A walk through swaps in a minibinder for a Cytophagales histidine kinase domain

The surface this binder covers is mostly helical, with a stretch of leucines, valines and alanine bordered by polar and charged side chains. It belongs to the target, a signal transduction histidine kinase internal region domain-containing protein from Cytophagales. The 73-residue binder lays two helices against it. Every complex described here is modelled, and every binding outcome is a prediction drawn from those models, not a measurement.

Target sequence: MNNLYRLVMKDEVAGEVVLKLSDLLRFTLYESNVESIPIKSEIKFLQDYIELEKIRHHDHVSIEYDFSAIENEENKIAPLLFINFIENAFKHGVNKSRRGSWVKVILIQKSDFLEFNISNSKPTFKKTVNTIGGKGLNNISSRLKLLYPDKHLLTIEDKEEVYSVDLKIDLI

Starting binder: SRKKFRELLDEAFDELRVAIDELQDYQLAKERRKKNNDYSSDDEKKAYEKWIEAFDRFKEMLEEAIEELEENQ

The predicted pose of the binder on its target:
Amino acid sequence: MNNLYRLVMKDEVAGEVVLKLSDLLRFTLYESNVESIPIKSEIKFLQDYIELEKIRHHDHVSIEYDFSAIENEENKIAPLLFINFIENAFKHGVNKSRRGSWVKVILIQKSDFLEFNISNSKPTFKKTVNTIGGKGLNNISSRLKLLYPDKHLLTIEDKEEVYSVDLKIDLI
Amino acid sequence: SRKKFRELLDEAFDELRVAIDELQDYQLAKERRKKNNDYSSDDEKKAYEKWIEAFDRFKEMLEEAIEELEENQ
Repeated sequence: MNNLYRLVMKDEVAGEVVLKLSDLLRFTLYESNVESIPIKSEIKFLQDYIELEKIRHHDHVSIEYDFSAIENEENKIAPLLFINFIENAFKHGVNKSRRGSWVKVILIQKSDFLEFNISNSKPTFKKTVNTIGGKGLNNISSRLKLLYPDKHLLTIEDKEEVYSVDLKIDLI
Repeated sequence: SRKKFRELLDEAFDELRVAIDELQDYQLAKERRKKNNDYSSDDEKKAYEKWIEAFDRFKEMLEEAIEELEENQ
């Protein structure tokens, strides 16, 4: 009896994973190749990505995200502004550690401002992350300068036990 | 098997990350072209081709994962 319930539950999780991957495929192919999208669409994409990372890592990571502080979810933003920071948090902070890893993500929108904050634990292996490195982070930095000139502030803090990113954007 | 499905999921996720990175390169190339009419069409075309290649690999891995899931039903 318990084995049957576990098999059914695992089949349901597998089905959800396939559906979420299909949704991410649709977003990346059809929905994100425009100049701007509603914040709610970006949030949906980020939630689906984070939920897949949770399933992938299961008991190895504590993941907390809060996207509830959104005054106007119809405000438009350029697509794919936050995914590289989330990918990096999982790639460098969690995927290389199996002990006490965590990721915390917060997105706040009020008035004409948007603030994204992500932090992650650092792995027990020594690893230096001293710059906005990697192809994705260089790309998003270039996009921010092009799309939100003088209307964004990106701050990165690389501390001994915590890596943090804060991105503020003026939507007007 | 469930082990095989997890391996296919991990591979699909890795290809998704590549596809997202290539899409962002393509978006940046388009955004630069839109702001500068003297644009490099070669850079945009190369970025588009890389995105499509990464997208096709992601699609293939997703299809394999779906087949593995169906075989376990």

Each round makes a swap in the template, meaning the best binder so far, and compares the variant with it.

Round 1. The binder bearing R2Y is predicted to engage the target about as tightly as the template does. At the start of the binder's first helix, Arg2 packs against target Lys10 and forms a salt bridge with target Asp11. Tyrosine makes no lasting contact, although binder Gln73 now meets Lys10. This outlying charge pair appears dispensable, and Arg2 stays.

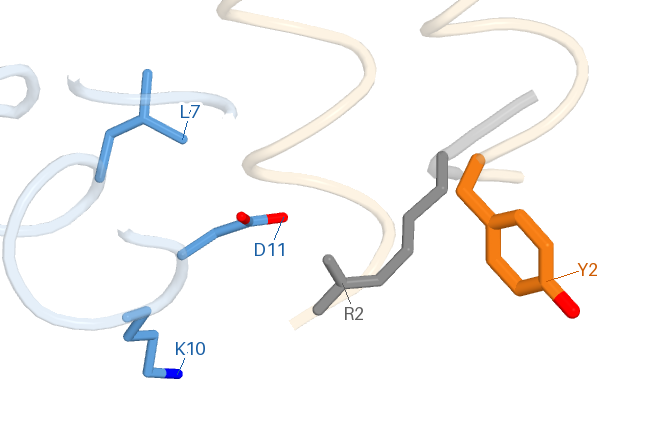
R2Y beside target Leu7, Lys10 and Asp11, with the old side chain gray, the new one orange and target residues blue. In every panel, a dashed line is a polar contact in that particular model; some don't hold up in repeat predictions, and the text doesn't count them.

Round 2. If L28F is engineered into the binder, the target is expected to find it an essentially unchanged partner. Leu28, on the first helix, rests against target Ser142 and Arg143, and the larger phenylalanine also reaches target Leu146. Nearby, binder Gln24 loses its backbone hydrogen bond to target Asn139. The extra reach brings no net benefit, so Leu28 remains.

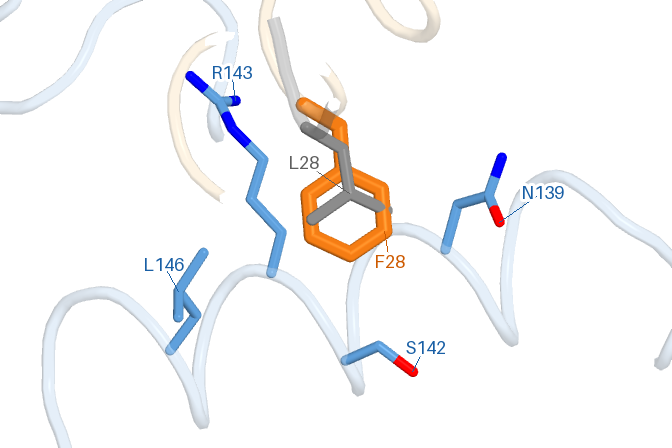
L28F with target Asn139, Ser142, Arg143 and Leu146.

Round 3. After L9Y, the modelled binder holds the target about as tightly as the template does. Leu9, early in the first helix, packs on target Val17. Tyrosine extends to target Leu21, Leu52, Ile55 and Arg56 as well, and hydrogen-bonds to the Leu52 backbone. These additions do not translate into a better prediction, and the swap is set aside.

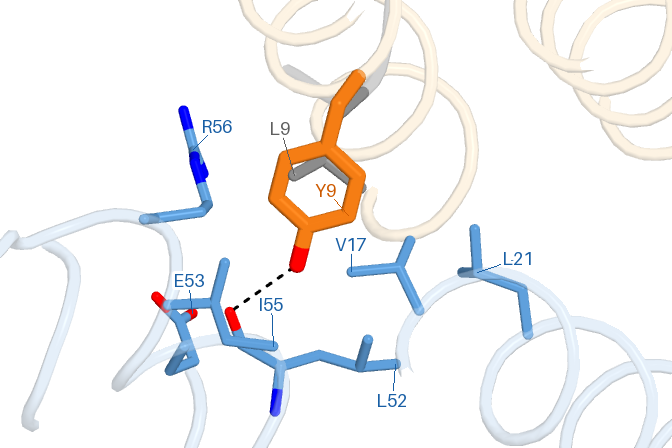
L9Y with target Val17, Leu21, Leu52, Glu53, Ile55 and Arg56.

Round 4. By the model's reckoning, the L9A variant is a stronger binder than the template. Where leucine packs on target Val17, alanine only grazes Val17 and Leu21, while binder Phe13 gains contact with target Leu21. A small side chain may let the helix settle more comfortably, but bulky tyrosine carried no penalty, so size alone cannot explain the result. L9A enters the template.

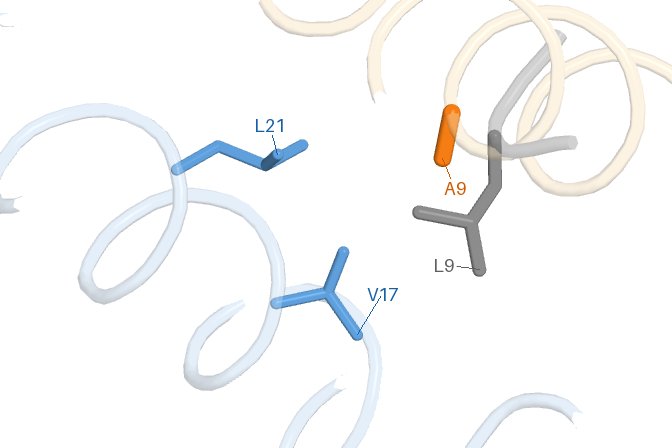
L9A with target Val17 and Leu21.

Round 5. For R17K, the binding prediction is about level with the new template. Midway along the binder's first helix, Arg17 hydrogen-bonds to target Tyr49 and pairs with target Glu53, close to the like-charged target Arg56. Lysine keeps the salt bridge and the uneasy neighbour, and packs on Tyr49 in place of the hydrogen bond. Either positive side chain seems adequate, and Arg17 is retained.

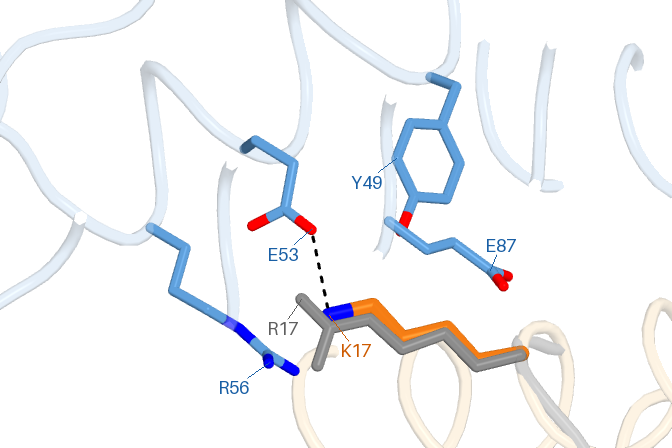
R17K with target Tyr49, Glu53, Arg56 and Glu87.

Round 6. The binder bearing K34Q is computed to engage the target about as tightly as the template does. Lys34, late in the first helix, forms a salt bridge with Glu35 in a target loop, whereas neutral glutamine finds no stable partner. Exposed salt bridges often contribute little because water competes for both charges, which may be the case here. The template keeps Lys34.

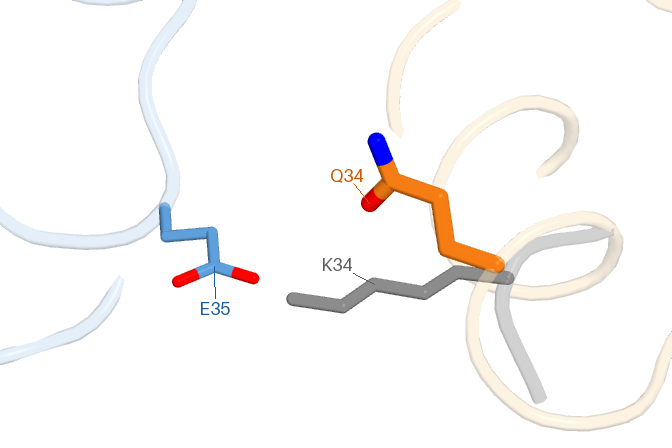
K34Q with target Glu35.

Round 7. With R32F engineered in, the target should find the binder much the same partner, according to the model. Arg32 on the binder's first helix lies against target Leu146, and phenylalanine does likewise. The carbon stretch of arginine probably already supplies what this leucine can use. The swap is not carried forward.

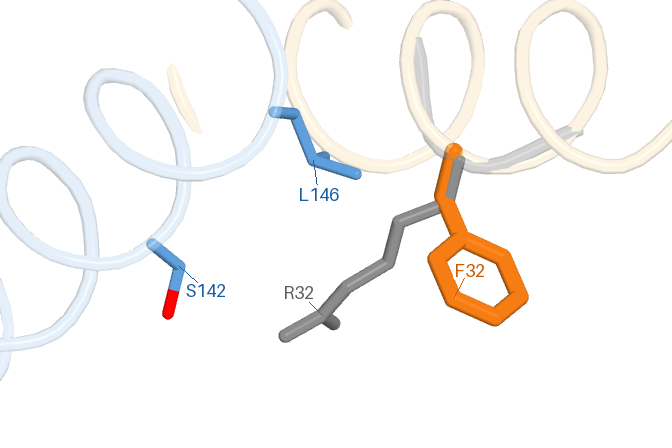
R32F with target Ser142 and Leu146.

Round 8. After F5M, the binder is predicted to hold the target more loosely than the template does. In the template, Phe5 of the first helix covers target Ala14, Val17 and Val18. Methionine keeps only Ala14, and binder Leu69 also loses its contact with that alanine. A broad, rigid ring probably covers this nonpolar patch better than a slim, flexible chain, so Phe5 stays.

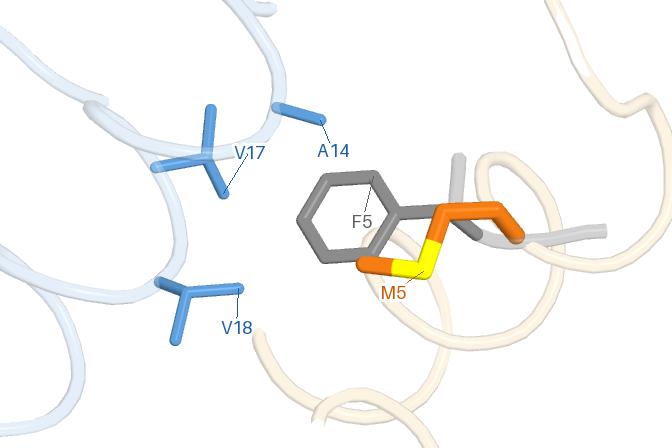
F5M with target Ala14, Val17 and Val18.

Round 9. The model rates the F55I variant about as good a binder as the template. Phe55, on the binder's second helix, packs against target Leu25 and Leu29, and isoleucine reaches both. This patch seems satisfied by a branched hydrophobic side chain as well as by a ring. The template is unchanged.

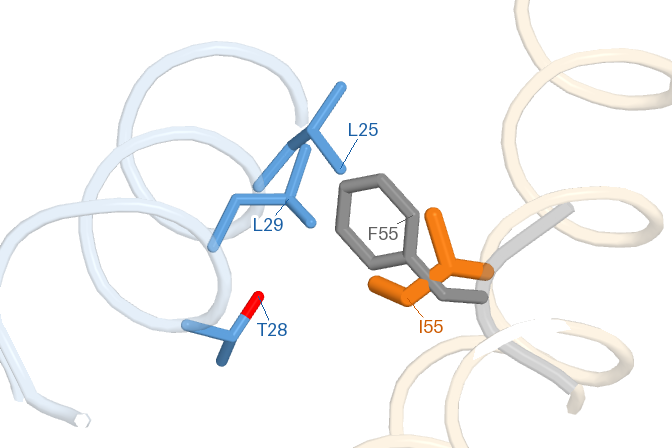
F55I with target Leu25, Thr28 and Leu29.

Round 10. The call on D14L is that predicted binding stays roughly the same. Asp14 on the binder's first helix forms a salt bridge with target Arg56, which leucine merely brushes. Binder Asp10 also pairs with that arginine and may make Asp14 redundant. The swap is dropped.

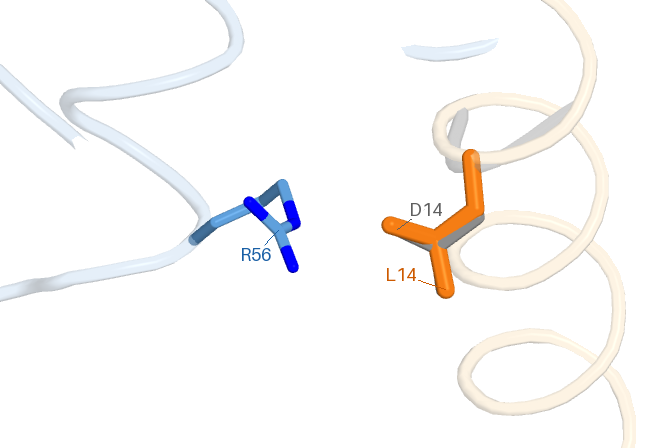
D14L with target Arg56.

Round 11. The binder bearing L69M is expected to engage the target about as tightly as the template does. Near the end of the second helix, Leu69 packs on target Ala14, and methionine adds target Val18. Binder Phe5 and Ile66 already cover that valine in the template, perhaps leaving little to gain. Leu69 remains.

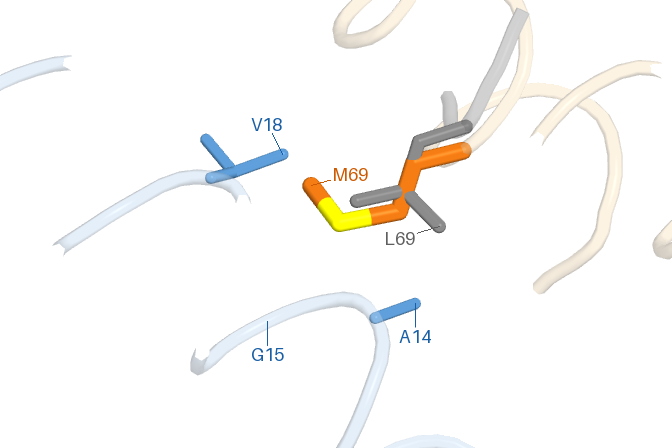
L69M with target Ala14, Gly15 and Val18.

Round 12. If D25N is built into the binder, the target is predicted to find it an equivalent partner. In the template, Asp25 of the first helix pairs with target Lys135 and hydrogen-bonds to target Asn139. Asparagine, similar in shape but neutral, keeps only the hydrogen bond. The charge appears unnecessary, though with no gain from removing it, Asp25 stays.

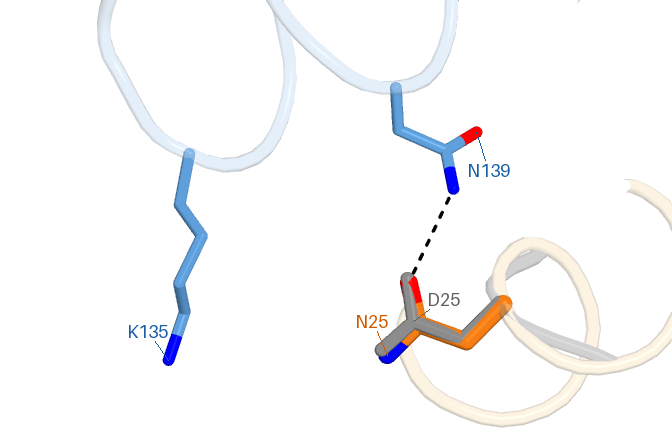
D25N with target Lys135 and Asn139.

Round 13. After A19N, the binder is computed to hold the target more tightly than the template does. Ala19, in the middle of the first helix, has no persistent target contact. Asparagine reaches target Thr28, packing against it and forming a hydrogen bond, a natural match between an amide and a polar threonine. Farther along, binder Leu23 and Lys30 gain contacts with target Ser32, and binder Gln27 shifts its backbone partner from target Ser32 to Glu31. The new bond and this resettling plausibly both contribute. A19N joins L9A in the template.

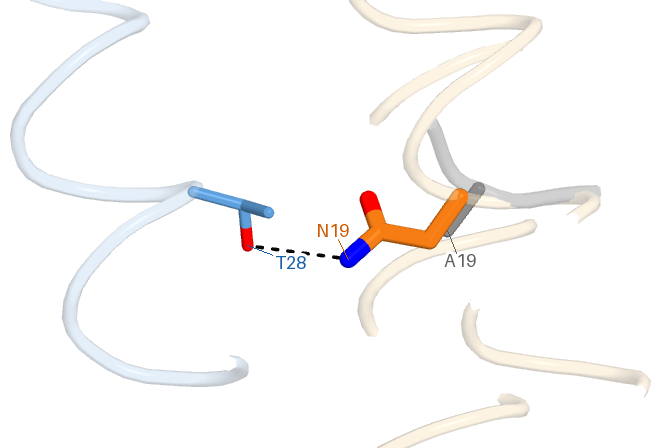
A19N with target Thr28.

Round 14. On the updated template, the model reckons R17K about as good a binder as its parent. Lysine again keeps the salt bridge to target Glu53 and trades the hydrogen bond to target Tyr49 for packing. Binder Phe13 regains the contact with target Leu21 that it lost in round 13, without improving the prediction, which cautions against crediting that contact for round 4. Arg17 stays.

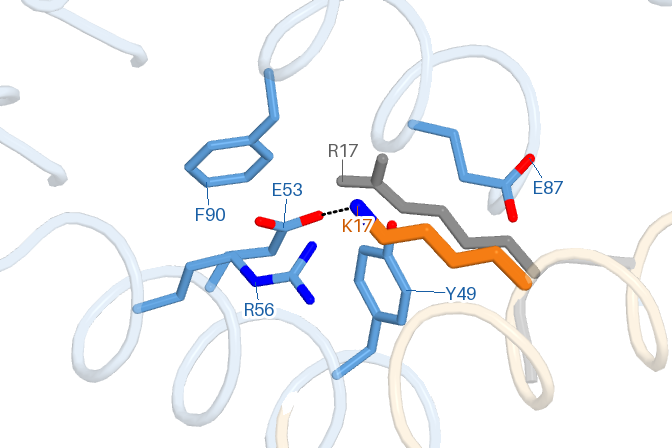
R17K with target Tyr49, Glu53, Arg56, Glu87 and Phe90.

Round 15. For F55W, predicted binding comes out about even with the template. Tryptophan preserves the second helix's packing on target Leu25 and Leu29, and adds hydrogen bonds to target Thr28 and the Leu25 backbone. Binder Asn19, however, no longer packs on Thr28, so gain and loss may cancel. Isoleucine, phenylalanine and tryptophan all seem to serve here, and Phe55 is kept.

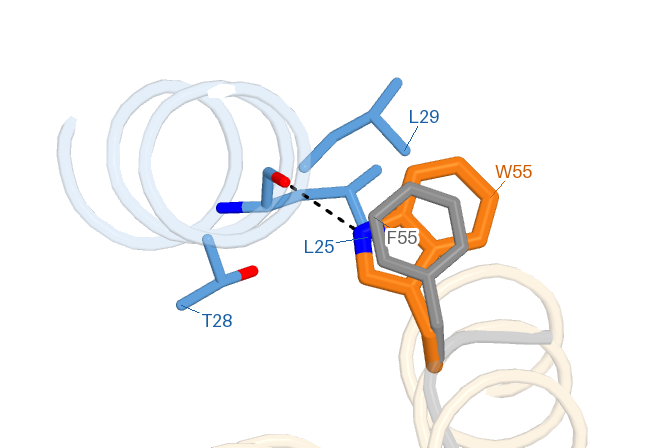
F55W with target Leu25, Thr28 and Leu29.

Round 16. The binder bearing K35N is modelled as engaging the target about as tightly as the template does. Lys35, far along the first helix, only skims target Leu146, as does asparagine. With so little contact, length and charge probably matter little. The template stands.

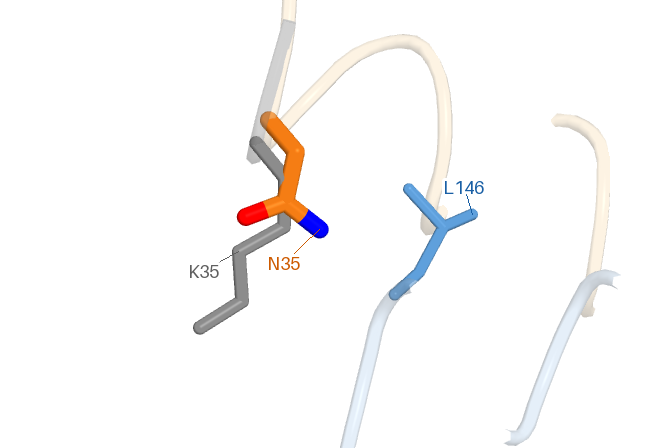
K35N with target Leu146.

Round 17. If Q24M is introduced, the target is expected to find the binder neither tighter nor looser to any clear degree. Gln24, on the first helix, packs on target Leu80 and hydrogen-bonds to its backbone and to target Asn84. Methionine replaces those bonds with packing on target Leu80, Asn84 and Asn139, while a backbone hydrogen bond with Asn139 survives. Nonpolar contact may compensate for the lost polar bonds. Gln24 is retained.

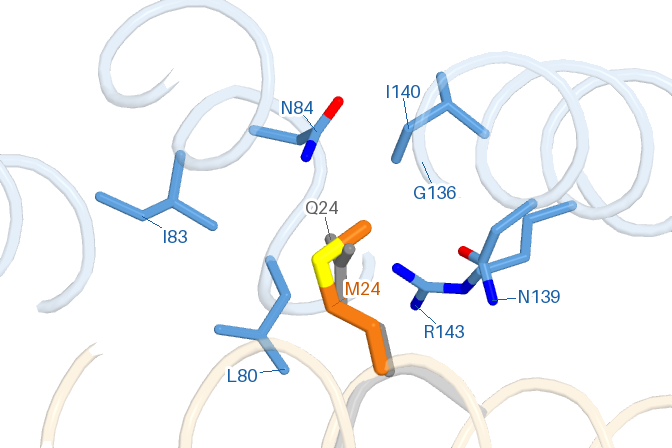
Q24M with target Leu80, Ile83, Asn84, Asn139 and Arg143.

Round 18. After Q27L, the binder's predicted hold on the target is about the same as the template's. Gln27 on the first helix hydrogen-bonds to the backbone of target Glu31, whereas leucine packs on target Arg143. Binder Lys30 switches from the target's Ser32 backbone to Asn33, and binder Gln24 gains a hydrogen bond to Arg143 but stops packing on target Leu80. The region seems to allow comparable arrangements, and the swap is not adopted.

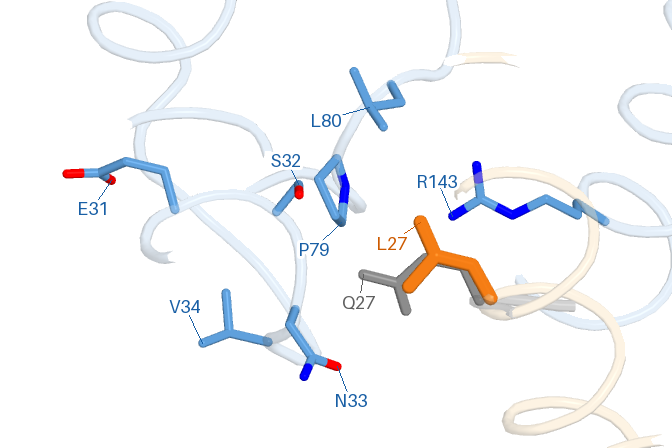
Q27L with target Glu31, Ser32, Asn33, Leu80 and Arg143.

The best design overall is L9A/A19N. It is predicted to bind far better than the starting binder, and its interface is modelled with confidence.

Final binder: SRKKFRELADEAFDELRVNIDELQDYQLAKERRKKNNDYSSDDEKKAYEKWIEAFDRFKEMLEEAIEELEENQ

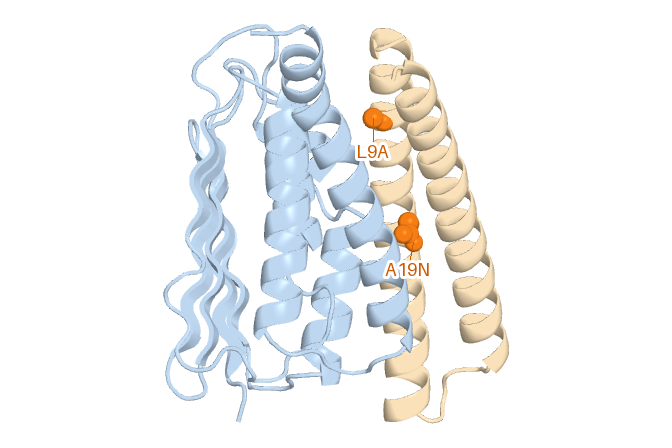
The whole final complex, with the target pale blue, the binder pale orange and the side chains changed by L9A/A19N as orange spheres.

What does this target want from a binder? The predictions favor hydrophobic cover along the target helix running from Ala14 to Leu29. That means an aromatic ring at binder position 5, over target Ala14 and Val18, and a sizeable hydrophobic side chain at binder position 55, over target Leu25 and Leu29. They also favor alanine at binder position 9, and at position 19 an asparagine able to hydrogen-bond with target Thr28.

Binder Phe13, Leu16, Ile20 and Leu23 form much of the remaining modelled interface on the first helix, with Trp51, Phe58, Leu62 and Ile66 on the second. None was swapped, so their importance is inferred from contacts alone. Arginine and lysine do equally well at binder position 17, facing target Glu53, as do glutamine and methionine at position 24.

The predictions argue against trading binder Phe5 for methionine, and against expecting gains simply from larger side chains at binder positions 9, 28 or 55. They put little weight on the salt bridges from binder positions 2, 14, 25 and 34, although each was removed only singly, and losing them together is untested.